# Changing a minibinder against a Jannaschia rubra protein

The target is the various environmental stresses-induced protein from Jannaschia rubra.

Target sequence: MIRMIRYGDLVETPWKNGGGLTREIARGGPGEPAPWRLSRASILRDGPFSRFDGMIRILTIVEGRALTLRVGSSRLMVEPLCPVRFDGGAAAEAQLPAGPVSPLNLMFDPRLHEGRVEVLRGPLERGLPAFPAGNRAVHCVDGDLRVGRQSLHPGDTALSGPSPVRVHLAEGATALLVTLDRRA

Starting binder: KKNMNITFEEVEKLYDEFIKENYEEYKEELAAVTKIADLPYLVAFYFGVDDEEADKEAEKAVKRLENATEEEKKIYQKIFDKFVAFVEEKLQ

This is the structural model for those sequences.
């Protein structure tokens, strides 16, 4: 079964520092607190990210231009649609040289999961294999796409079940394929 | 074609269960089937599910299966038969 999560139904949560907003898409995995989370954020001003001790974070810009990410003493330019992986417990800061951005954030406990984010660009028809031991999501960035029988618009997410599913991206469409393998 | 009173959504749910129960034993066959054609649509058609969109997808799946090699068709038939039996068991 595919669980559809529509962008318009997501609850906006302002950050404590006022520098952005978060929309949680989904969370899951064994135990409490949930060992993985998927969210869409809006980063409105330069500033620090919240820390998530014990978690790995994969950040992918889906709206806006580049940001500069500082994690500890390292700095790098993060380009749109280029996933960046870093320690969620580290002190991390964003600078916005080209204005506000909206990333997709995957956070996961690396003791329980191995998370990945892949960019899909249309035109594309792709059969995703069975995935019984983990979790998988398709997030629509832009353009027309389908997951199974479900149509996705920009910001929508399909959570797939364990069964194989076919993904169709039209020319010009962009999506993020999120996978969370379960560690044995 | 069989006359069972089930929906396509019920076939999809049963396929999720079938995968969970059979993945370790039939991993390679299930991967091959996925590459060839969408099994749930063919099984839904077999059970006479009344769903116009599923019928259209079943037609596409038939065309893909017709273009498969004889070895691929044998693998497909094996898994098709196992899933049909699984559905029948669950509905009794």
């Amino acid at each position: 079964m595919i669980r559809m999560i529509r962008y318009g139904d997501l609850v906006e949560t302002p950050w404590k520092n006022g520098g952005g907003l978060t929309r949680e898409i989904a969370r899951g995995g064994p135990g409490e607190p949930a060992p993985w989370r998927l969210s869409r954020a809006s980063i409105l001003r330069d500033g620090p990210f919240s820390r998530f001790d014990g978690m790995i974070r994969i950040l992918t810009i889906v709206e806006g231009r580049a940001l500069t990410l500082r994690v500890g003493s390292s700095r790098l330019m993060v380009e749109p649609l280029c996933p960046v992986r870093f320690d969620g417990g580290a002190a991390a800061e964003a600078q916005l040289p080209a204005g506000p951005v909206s990333p997709l954030n995957l956070m996961f406990d690396p003791r329980l999961h191995e998370g990945r984010v892949e960019v899909l660009r249309g035109p594309l028809e792709r059969g995703l294999p069975a995935f019984p031991a983990g979790n998988r999501a398709v997030h629509c960035v832009d353009g027309d796409l389908r997951v199974g029988r479900q149509s996705l618009h920009p910001g929508d997410t399909a959570l797939s079940g364990p069964s194989p599913v076919r993904v169709h991206l039209a020319e010009g469409a962009t999506a993020l394929l999120v996978t969370l393998d379960r560690r044995a | 074609k069989k006359n069972m009173n089930i929906t396509f959504e019920e076939v999809e749910k049963l396929y999720d269960e079938f995968i969970k129960e059979n993945y370790e034993e039939y991993k390679e066959e299930l991967a091959a089937v996925t590459k060839i054609a969408d099994l749930p649509y063919l099984v839904a058609f077999y059970f006479g599910v009344d769903d116009e969109e599923a019928d259209k997808e079943a037609e596409k799946a038939v065309k893909r299966l017709e273009n498969a090699t004889e070895e691929e068709k044998k693998i497909y038939q094996k898994i098709f038969d196992k899933f049909v039996a699984f559905v029948e068991e669950k509905l009794q």

All structures and binding outcomes here are computed predictions, not laboratory measurements.

## 1. F8H, K13S, E53Q

Making F8H and K13S in the binder's first helix and E53Q in its third reduced predicted binding. In the parent, the best design so far, F8 and E53 lay against the target's R149, with E53 forming a salt bridge, while K13 grazed target M1. The mutant had no reliable pose and was dropped. Losing the charge pair may have mattered, but the three changes cannot be separated.

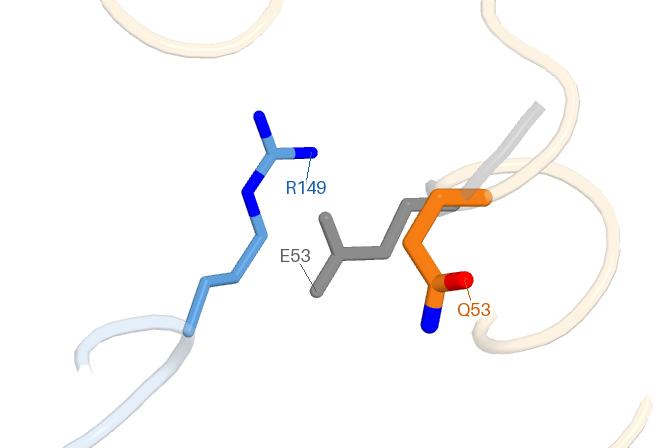
E53Q near target R149, overlaid on the parent's pose, with the old side chain gray, the new one orange and target residues blue. These views use one predicted model apiece and draw its polar contacts as dashes; the discussion ignores those that don't recur across predictions.

## 2. I36M

With I36M in helix 2, predicted binding improved greatly. I36 had made no lasting contact, whereas methionine rested on the target's P164. Neighboring A37 settled against target P164, V165 and R166, and T34 left P164. The longer, flexible side chain probably reached the proline ring more easily, letting the helix reseat. This mutant became the parent.

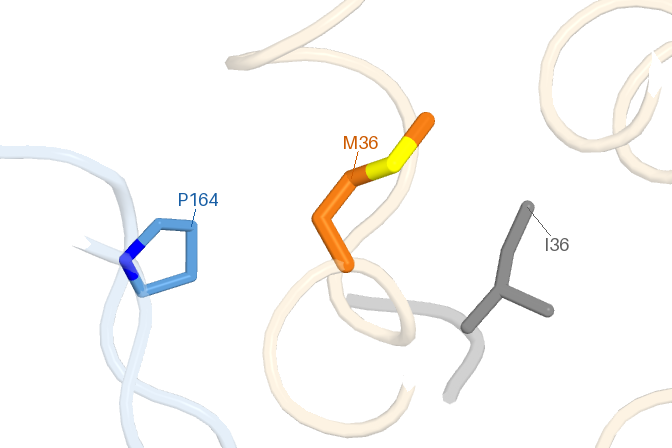
I36M beside target P164, with the old binder overlaid on the new pose.

## 3. E9K, M36R, A37E

The mutant carrying E9K in helix 1 with M36R and A37E in helix 2 scored far below the parent and was discarded. No dependable pose emerged. E9 had only brushed target M1, but M36 and A37 had covered target P164. Large charged groups plausibly fit poorly on that nonpolar spot.

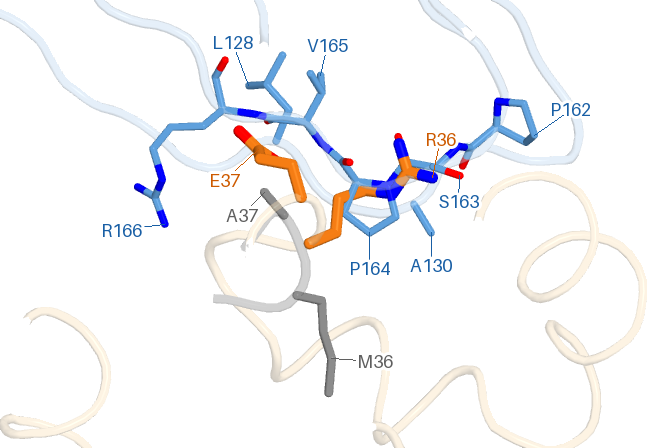
A37E and M36R near target P164, V165 and R166, overlaid on the parent's pose.

## 4. E9D, K20L

Two helix 1 changes, E9D and K20L, improved predicted binding and were kept. Position 9 stayed at the fringe of target M1. Where K20 had touched target P162, leucine also reached P132. A hydrophobic side chain suits a pair of proline rings, so K20L is the likelier contributor, though it was not tested alone.

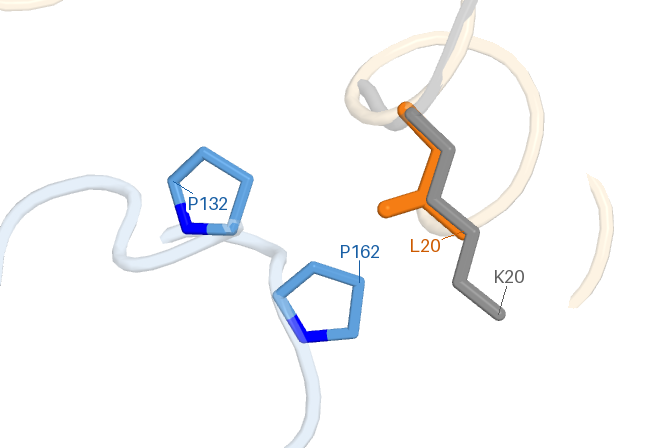
K20L with target P132 and P162.

## 5. Y15I, Y41E

Y15I in helix 1 and Y41E in helix 2 ranked the mutant far lower, and the parent stayed. Y15 had lain across target S163 and P164, its backbone hydrogen-bonded to S163, and Y41 had leaned on target R149. Without the two rings, the complex could not be placed with confidence. Their broad packing surfaces may have been hard to replace.

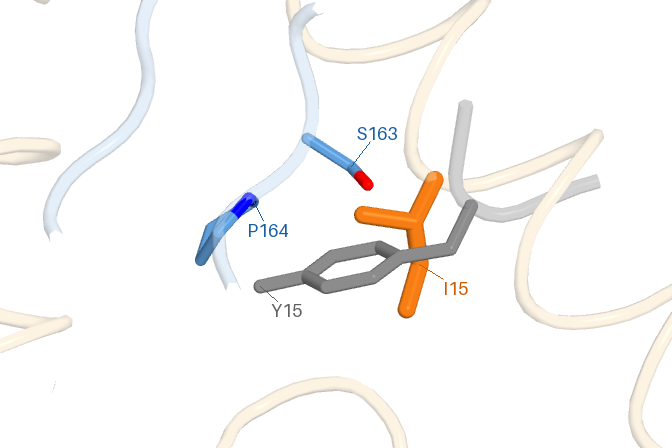
Y15I with target S163 and P164.

## 6. K13E, T34D, D55N

Predicted binding fell with K13E, T34D and D55N, one in each helix, so none was kept. Position 13 loosened from target M1, and position 55 remained out of contact. T34 had skimmed target G127 and R166, but D34 sat on P164 instead. I19 and M36 both lost that proline, and Y15 lost its hydrogen bond to S163, suggesting a less favorable seating.

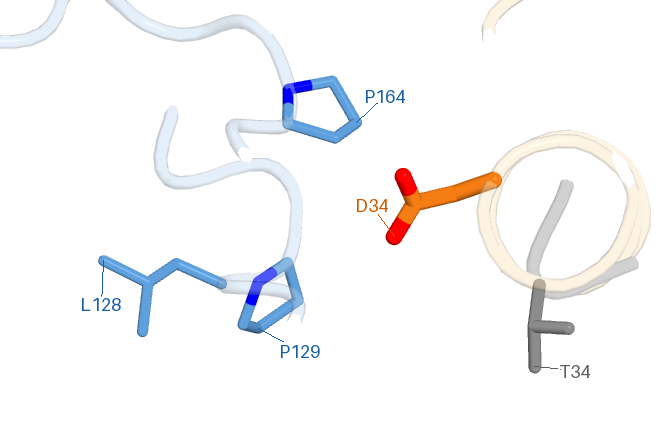
T34D near target L128, P129 and P164, with the old binder overlaid on the new pose.

## 7. N3K, K35L, L42I

Combining N3K, near the binder's N terminus, with K35L and L42I in helix 2 improved predicted binding and gave a new parent. The contacts do not explain why. Positions 3 and 42 had no stable contact before or after, and position 35 only grazed target R166. Removing a positive charge near that arginine might have helped.

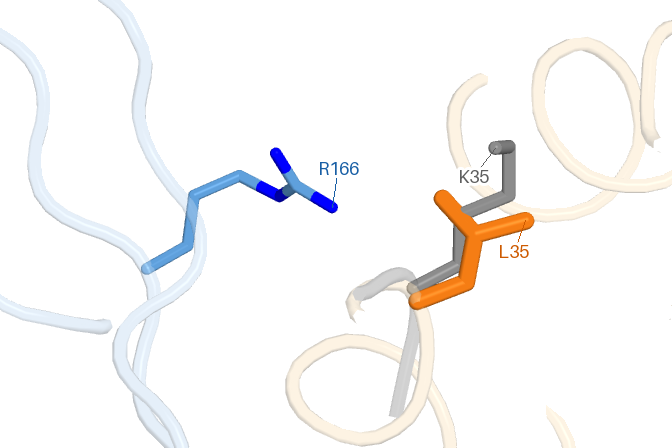
K35L beside target R166.

## 8. K13H, I19F, E53R

The mutant with K13H and I19F in helix 1 and E53R in helix 3 ranked far lower and was set aside. H13 still touched target M1, but F19 lost isoleucine's contacts with target P132 and P162. R53 lay against target R149, replacing a salt bridge with like charges. The backbones of Y15 and D16 also lost their hydrogen bonds to S163. These losses apparently outweighed new links from D9 to R149 and from E12 to the target's N terminus.

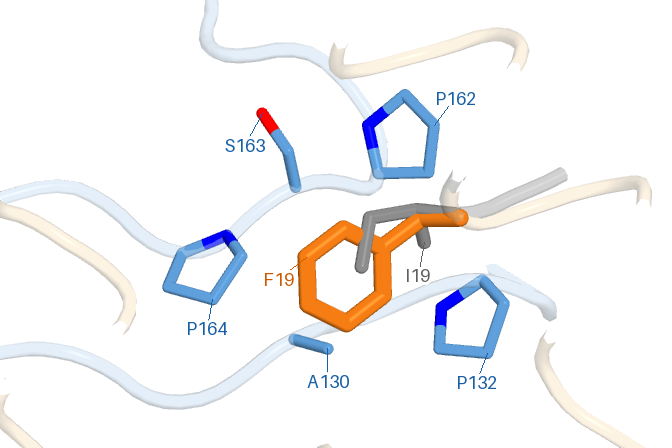
I19F among target A130, P132, P162, S163 and P164.

## 9. Y23I, E57D

Y23I in helix 1 and E57D in helix 3 reduced predicted binding, leaving the parent in place. Tyrosine had spanned target A130 and P132, while isoleucine reached only P132. D57 preserved the salt bridge to target R146, though nearby E53 stopped packing against R149. Shorter side chains may simply have covered less of the target.

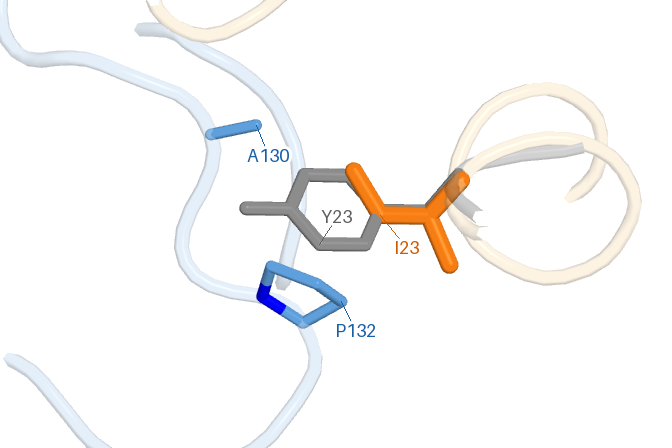
Y23I with target A130 and P132.

## 10. K13W, Y41W, E53D

Predicted binding was essentially unchanged by K13W, Y41W and E53D, one per helix, and the parent was retained. The tryptophans took over the existing contacts, W13 with target M1 and W41 with target R149. The shorter D53 lost its salt bridge and hardly reached R149. Either that bridge was dispensable or the larger rings compensated.

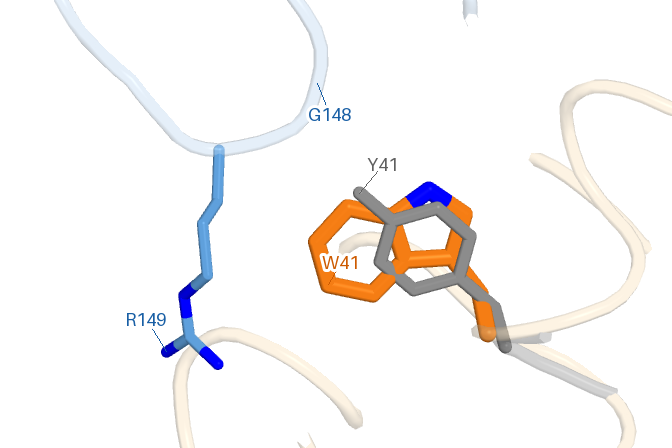
Y41W beside target G148 and R149.

## 11. D38Q, D51S

With D38Q in helix 2 and D51S in the following loop, the mutant scored far below the parent and was dropped. D38 had formed a salt bridge with target R166, and D51 with target R149. Q38 still touched its arginine but could not offset the charge, and S51 lost contact altogether. The result suggests that at least one of these charge pairs mattered.

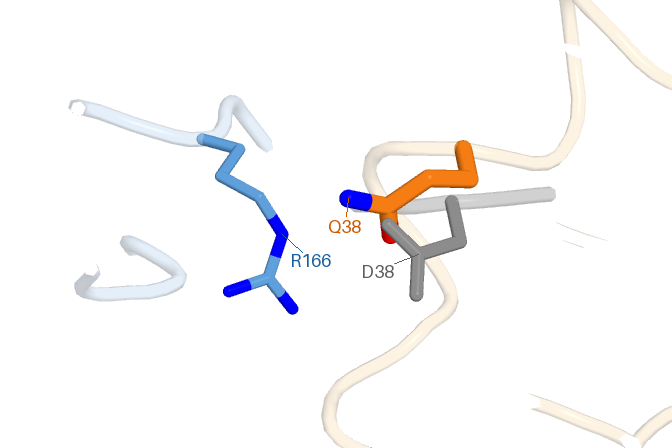
D38Q beside target R166.

## 12. V33T, T34D, A58L

V33T just before helix 2, T34D within it and A58L in helix 3 improved predicted binding, and all were carried forward. Positions 33 and 58 stayed off the target. Unlike the glancing threonine, D34 hydrogen-bonded to the backbone of target G127 and held R166 through a salt bridge and a backbone hydrogen bond. D9 gained a salt bridge to target R149 as E53 lost its own, E12 met M1, and D16 added a hydrogen bond to the S163 backbone.

T34D had also appeared in lower-ranked mutant 6, where it sat on P164. Any benefit therefore seems to depend on the surrounding residues placing it beside R166.

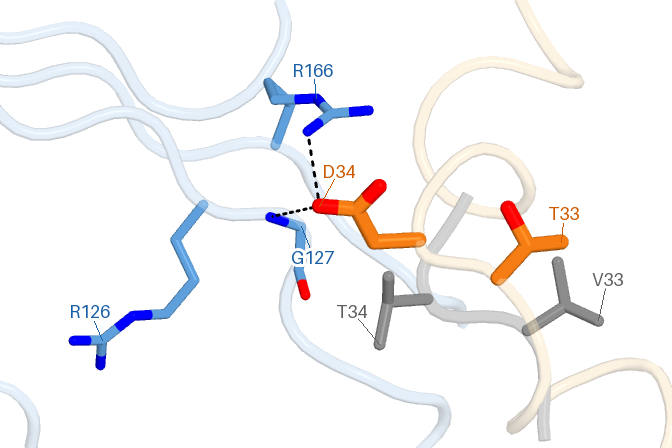
T34D and V33T near target R126, G127 and R166.

## 13. M36W, A37L, A54Q

M36W and A37L in helix 2, with A54Q in helix 3, sharply reduced predicted binding and were discarded. W36 largely lost methionine's hold on target P164. L37 kept alanine's contacts and added target G127, while Q54 moved closer to R149. However, D34 lost both of its bonds to R166. Extra bulk probably disturbed the close fit of helix 2.

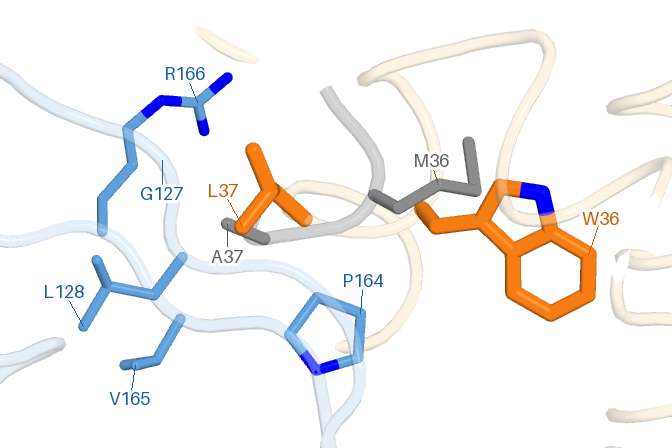
A37L and M36W near target G127, P164, V165 and R166.

## 14. F8A, E12R, E53K

F8A and E12R in helix 1, plus E53K in helix 3, put the mutant far below the parent, which stayed. F8 had rested on target R149 and E12 on M1, while E53 touched R149 and paired with R146. The mutant's pose was too uncertain to read. Removing a ring and adding positive charge near arginines would both be expected to hurt.

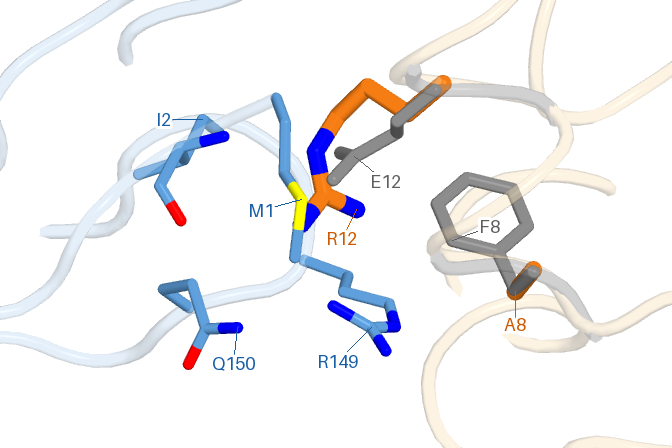
E12R and F8A near target M1, I2 and R149, overlaid on the parent's pose.

## 15. D16L, I19F

The helix 1 pair D16L and I19F ranked far lower and was not kept. D16 had hydrogen-bonded to target S163 and the M1 backbone, whereas leucine, with no polar side chain, retained only the contact with P162. F19 gained target A130 and P132 but gave up P164, and L20 slipped off P132. The lost hydrogen bonds are a likely cause, although I19F, also present in mutant 8, may share the blame.

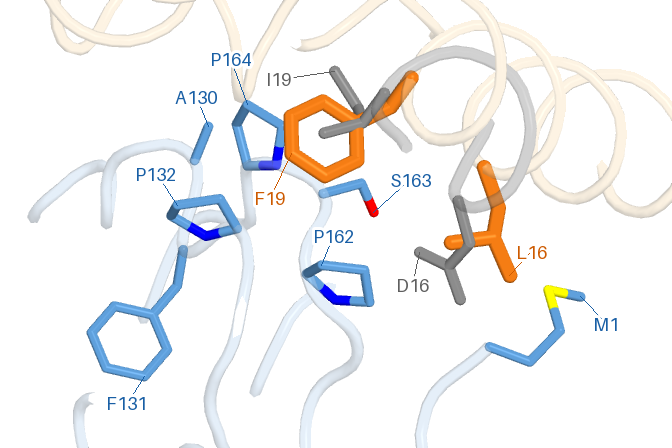
I19F and D16L near target M1, A130, P132, P162, S163 and P164.

## 16. E57R

On its own, E57R in helix 3 greatly reduced predicted binding and was dropped. E57 had formed a salt bridge with target R146 and lain against G148 and R149. With arginine there, no convincing pose was found. A long, positive side chain beside these target arginines was probably repelled.

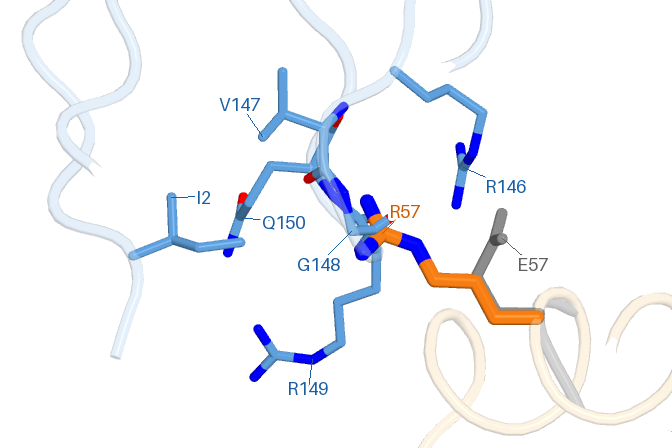
E57R near target R146, G148 and R149, overlaid on the parent's pose.

## The final design

Mutant 12 was the best overall, ranking far above the start with a confidently predicted interface. It carried N3K, E9D, K20L, V33T, T34D, K35L, I36M, L42I and A58L.

Final binder: KKKMNITFDEVEKLYDEFILENYEEYKEELAATDLMADLPYIVAFYFGVDDEEADKELEKAVKRLENATEEEKKIYQKIFDKFVAFVEEKLQ

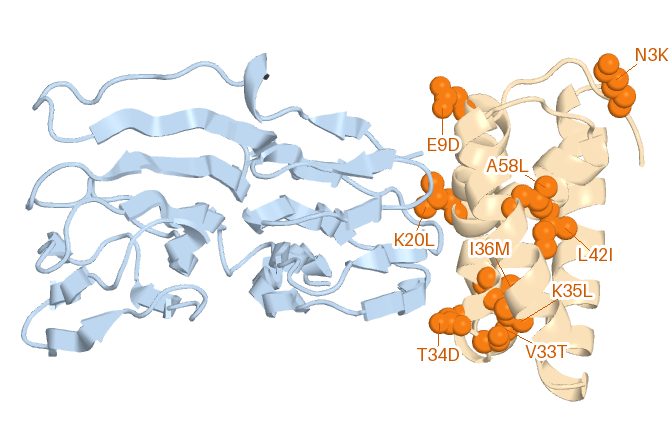
The final complex, with the target pale blue, the binder pale orange and side chains that differ from the start as orange spheres.

## What this target wants

The predictions favored nonpolar cover for the target's A130, P132, P162 and P164, supplied by the binder's Y15, I19, L20, Y23 and M36. Within that patch they favored a small A37 and a polar D16, which hydrogen-bonded to target S163 and M1.

They also favored acids facing the target's arginines: binder D34 and D38 at R166, E53 and E57 at R146, and D9 and D51 at R149, with aromatic rings at positions 8 and 41 alongside.

The models disfavored positive charge near those arginines, neutralizing D38 and D51 together, stripping the aromatic rings, and extra bulk at positions 19, 36 and 37. Only I36M and E57R were tested alone, so the other preferences are inferred from combined changes.